# Mutating an antibody against a Ferrovibrio DUF2849 protein

The target is a DUF2849 domain-containing protein from Ferrovibrio.

Target sequence: MAKAPKLNSQPQIVTANDLRSGDTVYLTVTGGWTRRIAEAAVVANVEAGAALLAEAEAQAKQNIVVAPYLIPVDASVTPPKPIQYREVLRAEGPSTETRPAA

Starting Fv, with heavy (H:) and light (L:) chains each numbered sequentially: VH: QVQLVQSGAEVKKPGASVKVSCKASGYTFTDYAINWMRQAPGQGLEWMGWIYPSSGVTTYADKFQGRVTFTLDTSISTAYMELSRLRSDDTAVYYCARRVYGRGVRYVFDIWGQGTLVTVSS VL: DVVMTQSPLSLPVTLGQPASISCRSSQSLVDSNGNSFLHWYLQKPGQSPQLLIYEASKRASGVPDRFSGSGSGTDFTLKISRVEAEDVGVYYCMQRLLFKYTFGQGTKLEIK

All structures and outcomes here are computed predictions, with no binding measurements behind them.

## H:Arg103 to Asn, L:Phe37 to Glu, L:Leu97 to Gln

This mutant is predicted to be very harmful relative to the starting Fv, and cannot be placed reliably on the target. Originally, H:Arg103 in CDR-H3 forms a salt bridge with target Asp18, while L:Phe37 and L:Leu97 cover target Thr30 and Val29. Losing both charge pairing and hydrophobic cover may be too much.

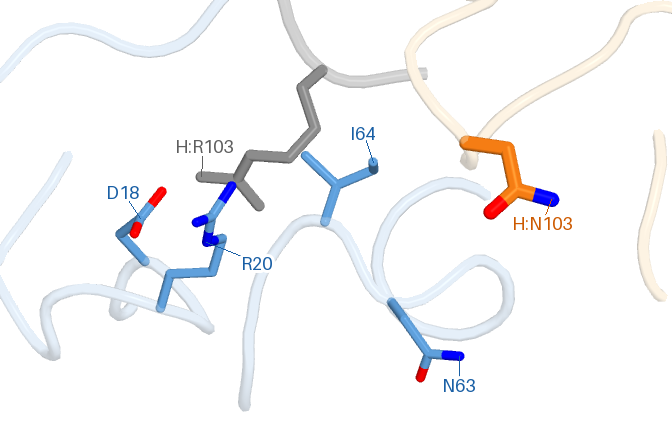
H:Arg103 to Asn, overlaid on the starting pose near target Asp18 and Arg20, with the old side chain gray, the new orange and the target blue. Throughout, dashed lines are the polar contacts of just the one model drawn; the text follows the consensus of the predictions, so the two can differ.

## L:Asp31 to Pro, L:Phe37 to Gln

These CDR-L1 mutations are expected to enhance affinity, and the mutant becomes the incumbent. Proline rests against target Thr30, which aspartate only grazed, and glutamine preserves the packing there, so a ring at L:37 seems unnecessary. Elsewhere, H:Tyr107 gains a hydrogen bond to target Gln59, while H:Tyr101 loses its bonds to target Glu55 and Gln62.

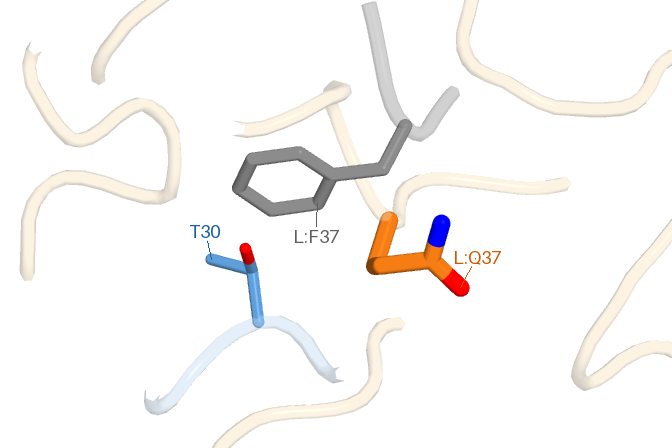
L:Phe37 to Gln beside target Thr30.

## L:Asn33 to Pro, L:Leu98 to Asp

The calculation strongly disfavors this pair and finds no dependable binding pose. L:Asn33 has no stable contact in the incumbent, but L:Leu98 in CDR-L3 holds target Val29 through packing and a backbone hydrogen bond. A carboxylate probably suits that nonpolar spot poorly, and proline may distort CDR-L1.

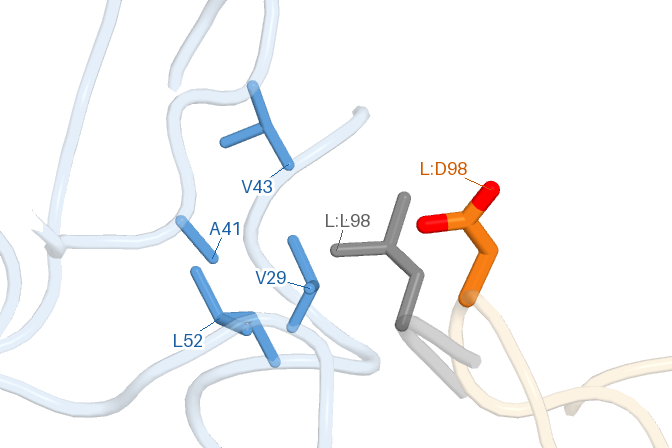
L:Leu98 to Asp near target Val29 and Leu52.

## H:Tyr52 to Asp, L:Leu29 to Phe

Affinity is expected to fall sharply. H:Tyr52 in CDR-H2 lies across Ala54 and Ala58 on a target helix, whereas the short, charged aspartate reaches only Ala54. That lost cover is a plausible cause, though L:29 also loses a faint contact with target Thr30.

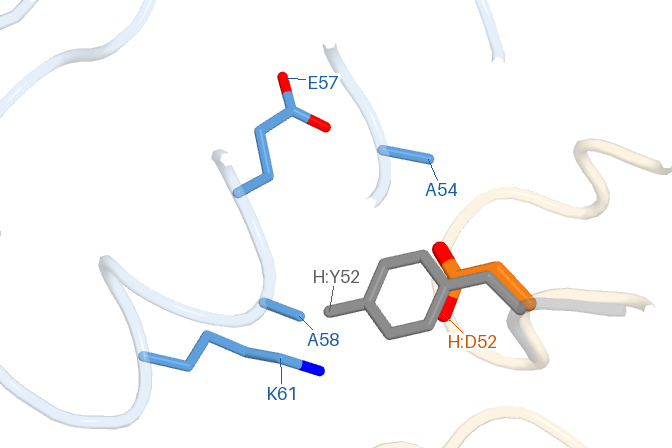
H:Tyr52 to Asp facing target Ala54 and Ala58.

## H:Thr30 to Gln, H:Asp31 to Ser

This CDR-H1 pair is predicted to be very harmful. Serine cannot replace the salt bridge from H:Asp31 to target Lys61, and glutamine loses threonine's light touch on that lysine. The H:Ser54 hydrogen bond to it also disappears, suggesting that this positive charge needs its polar partners.

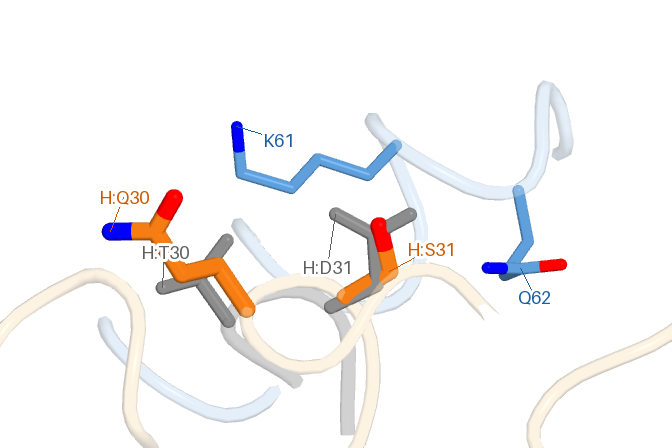
H:Asp31 to Ser and H:Thr30 to Gln near target Lys61 and Gln62.

## H:Gly102 to Asn, H:Arg106 to Lys, L:Phe99 to Asn

The trio is heavily disfavored by the calculation. L:Phe99 in CDR-L3 covers target Ala48, Ala51 and Leu52, a nonpolar patch of which asparagine retains only Ala51. In CDR-H3, lysine loses arginine's hydrogen bond to target Gln59, and H:Asn102 adds only glancing contacts. Either loss could matter.

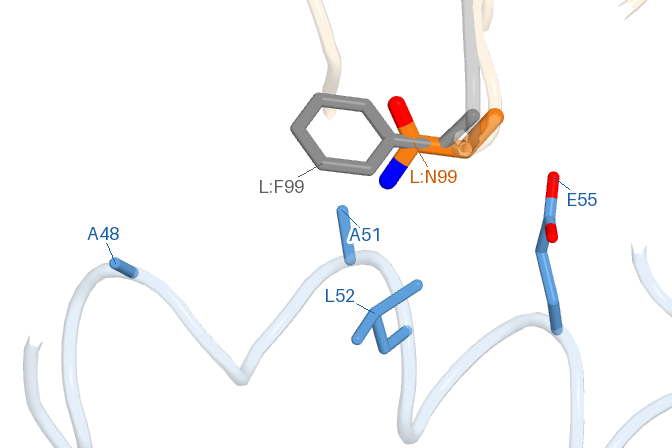
L:Phe99 to Asn beside target Ala48, Ala51 and Leu52.

## H:Tyr52 to Trp, H:Arg106 to Leu

This mutant is expected to reduce affinity greatly. Tryptophan still covers target Ala54 and Ala58, but neighboring H:Trp50 loses target Ala54 and Glu55, and H:Ser54 releases target Lys61, perhaps through crowding. Leucine, meanwhile, cannot make arginine's hydrogen bond to target Gln59.

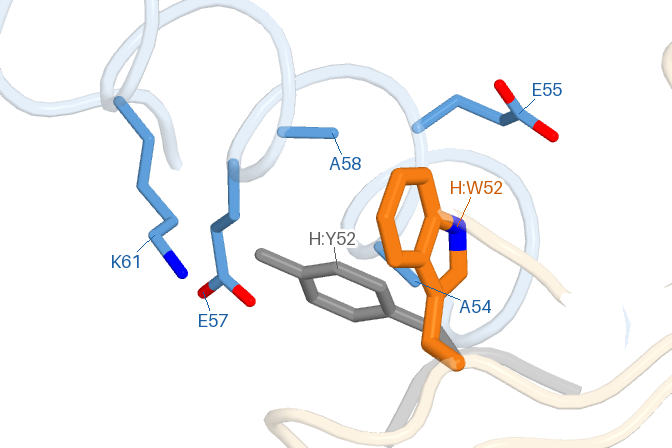
H:Tyr52 to Trp against target Ala54, Ala58 and Lys61.

## L:Asn33 to Asp, L:Ser36 to Asn

These CDR-L1 mutations are predicted to be helpful together, and both join the incumbent. L:Asp33 now brushes target Gly32 and Trp33, while L:36 makes no lasting contact before or after. Such small differences do not explain the gain.

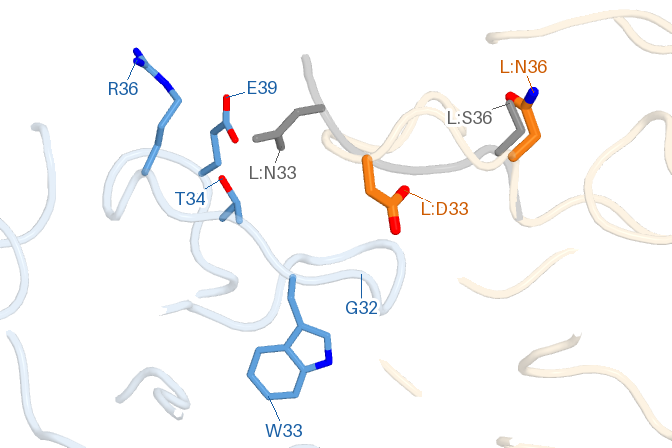
L:Asn33 to Asp and L:Ser36 to Asn, with target Gly32, Trp33 and Arg36.

## H:Thr30 to Ile, H:Val57 to Ile, L:Phe99 to Tyr

The calculation disfavors this mutant. Both isoleucines keep their predecessors' contacts, but L:Tyr99 loses target Ala48. Its hydroxyl may fit that nonpolar patch poorly, and a new hydrogen bond from L:Tyr101 to target Glu55 apparently fails to compensate.

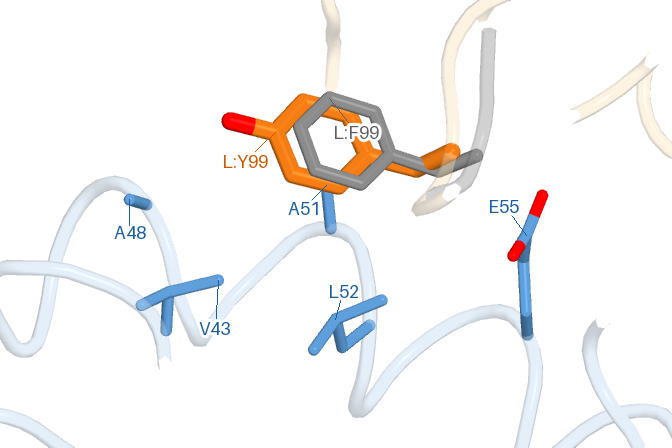
L:Phe99 to Tyr near target Ala48, Ala51 and Leu52.

## H:Tyr52 to Ile, H:Ser54 to Lys

This CDR-H2 pair is predicted to be very harmful, and no trustworthy complex emerges. Isoleucine removes the flat ring over target Ala54 and Ala58. Lysine replaces a hydrogen-bond partner of target Lys61 with a like charge, which may repel it.

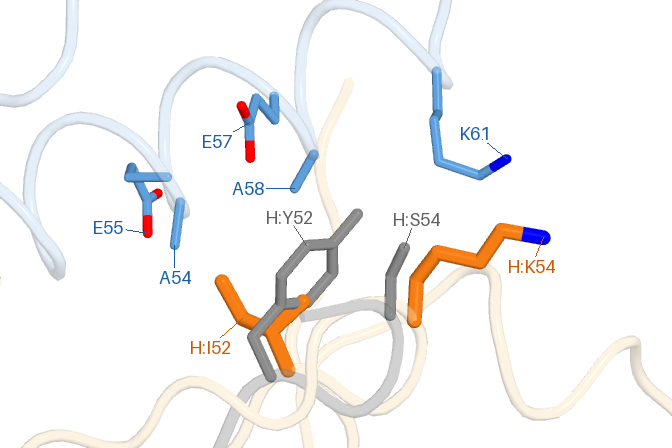
H:Tyr52 to Ile and H:Ser54 to Lys, with target Ala54, Ala58 and Lys61.

## H:Val57 to Ile, L:Tyr101 to Ser

A large drop in affinity is expected. H:Ile57 adds target Ala51 to its packing, but serine loses tyrosine's marginal contact with target Glu55. H:Trp50, L:Arg96 and L:Phe99 also shed contacts, so the L:Tyr101 ring in CDR-L3 may support its neighbors.

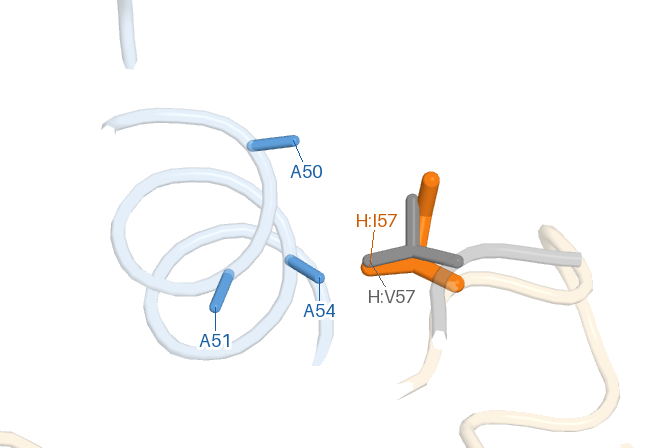
H:Val57 to Ile beside target Ala50, Ala51 and Ala54.

## H:Arg99 to Ala, H:Gly104 to Asp, L:Arg96 to Lys

This mutant is favored by the calculation and becomes the incumbent. Both arginines had formed salt bridges with target Glu55. L:Lys96 in CDR-L3 keeps its bridge but gives up hydrogen bonds to the backbone of target Val29 and Thr30, and neither H:Ala99 nor H:Asp104 makes a stable contact.

The benefit may be indirect, through a rearranged CDR-H3: H:Arg103 gains a hydrogen bond to the target Asn63 backbone, and H:Arg106 regains one to target Gln59. L:Ser32 also bonds to target Glu39.

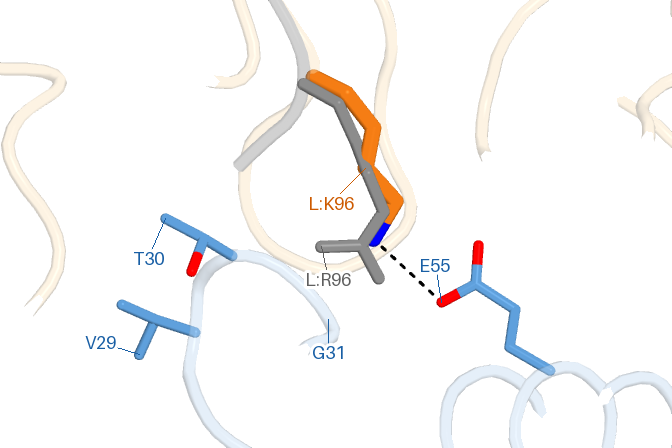
L:Arg96 to Lys among target Val29, Thr30 and Glu55.

## H:Tyr52 to Val, H:Tyr107 to Lys, L:Leu98 to Val

These mutations are expected to reduce affinity severely, leaving the pose uncertain. In the incumbent, H:Tyr107 of CDR-H3 links a target loop and helix, lying against Gly31 and Glu55 and hydrogen-bonding to the Gly31 backbone and Gln59. Lysine is unlikely to do all this, and both valines offer less packing surface than their predecessors.

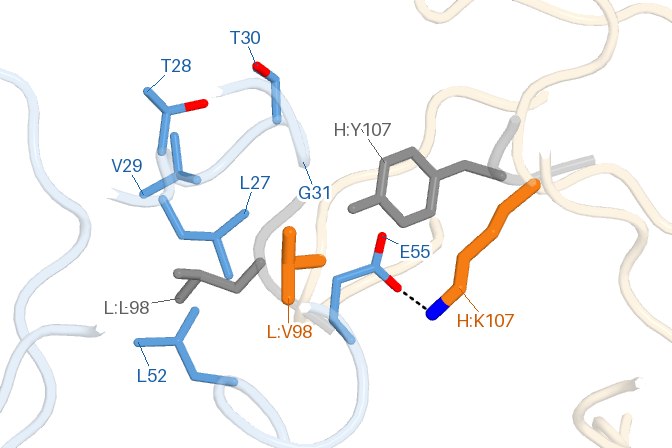
L:Leu98 to Val and H:Tyr107 to Lys near target Val29, Gly31, Leu52 and Glu55.

## H:Tyr52 to Glu, H:Tyr101 to Asp

The calculation strongly disfavors this pair and settles on no convincing complex. Both tyrosines cover target Ala58, with H:Tyr101 in CDR-H3 also meeting target Gln59. Acids would probably sacrifice that cover while bringing negative charge close to target Glu55 and Glu57.

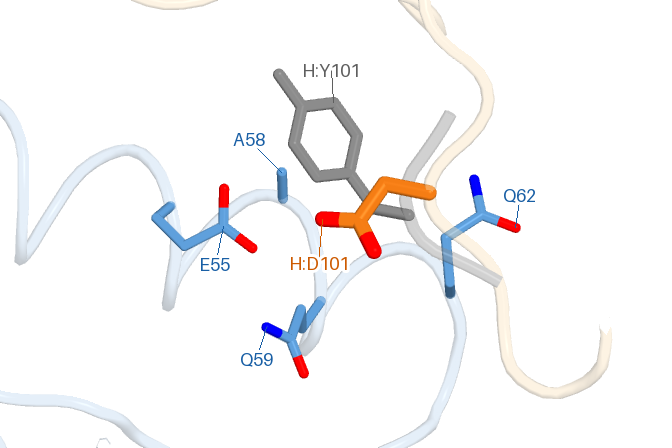
H:Tyr101 to Asp facing target Glu55, Ala58 and Gln59.

## H:Tyr101 to Phe, H:Arg103 to Phe

This CDR-H3 mutant is predicted to be harmful. H:Phe101 preserves tyrosine's packing and adds target Glu55. H:Phe103 keeps target Ile64 but loses contact with target Arg20 and the hydrogen bond to target Asn63. Those losses may outweigh relief from having two arginines close together.

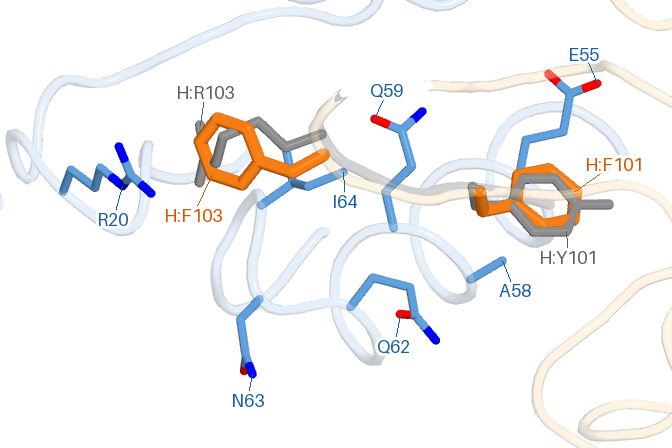
H:Tyr101 to Phe and H:Arg103 to Phe, with target Arg20, Ala58, Asn63 and Ile64.

## What the predictions favor

The best design combines L:Asp31 to Pro, L:Phe37 to Gln, L:Asn33 to Asp, L:Ser36 to Asn, H:Arg99 to Ala, H:Gly104 to Asp and L:Arg96 to Lys. The calculation strongly favors it over the start.

Final sequence: VH: QVQLVQSGAEVKKPGASVKVSCKASGYTFTDYAINWMRQAPGQGLEWMGWIYPSSGVTTYADKFQGRVTFTLDTSISTAYMELSRLRSDDTAVYYCARAVYGRDVRYVFDIWGQGTLVTVSS VL: DVVMTQSPLSLPVTLGQPASISCRSSQSLVPSDGNNQLHWYLQKPGQSPQLLIYEASKRASGVPDRFSGSGSGTDFTLKISRVEAEDVGVYYCMQKLLFKYTFGQGTKLEIK

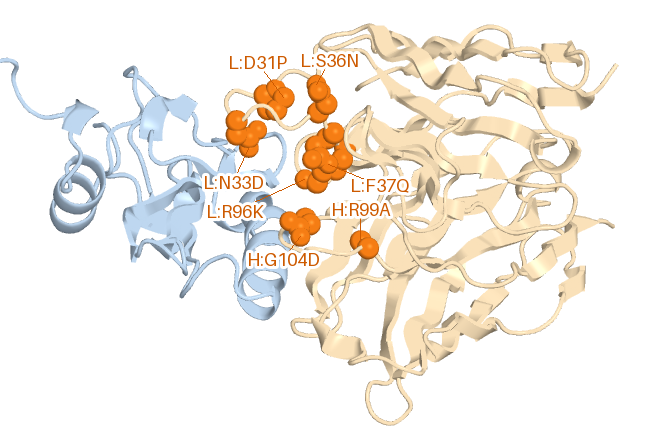
The final complex, with the target pale blue, the binder pale orange and mutated side chains as orange spheres.

Every mutant combines mutations, so individual preferences are inferences. The predictions favor broad nonpolar cover of the target's alanine-rich helix: rings at H:Trp50, H:Tyr52, H:Tyr101 and L:Phe99, assisted by H:Val57. Leucines at L:97 and L:98 suit target Val29, and L:Gln37 suffices against target Thr30.

Around that core, they favor matched polar partners: H:Asp31 and H:Ser54 for target Lys61, L:Lys96 for target Glu55, H:Arg106 and H:Tyr107 for target Gln59, and H:Arg103 for the target Asn63 backbone.

They argue against putting charged or small polar residues on the nonpolar patches, stripping target Lys61 of its partners, or replacing H:Tyr52, even with a larger ring.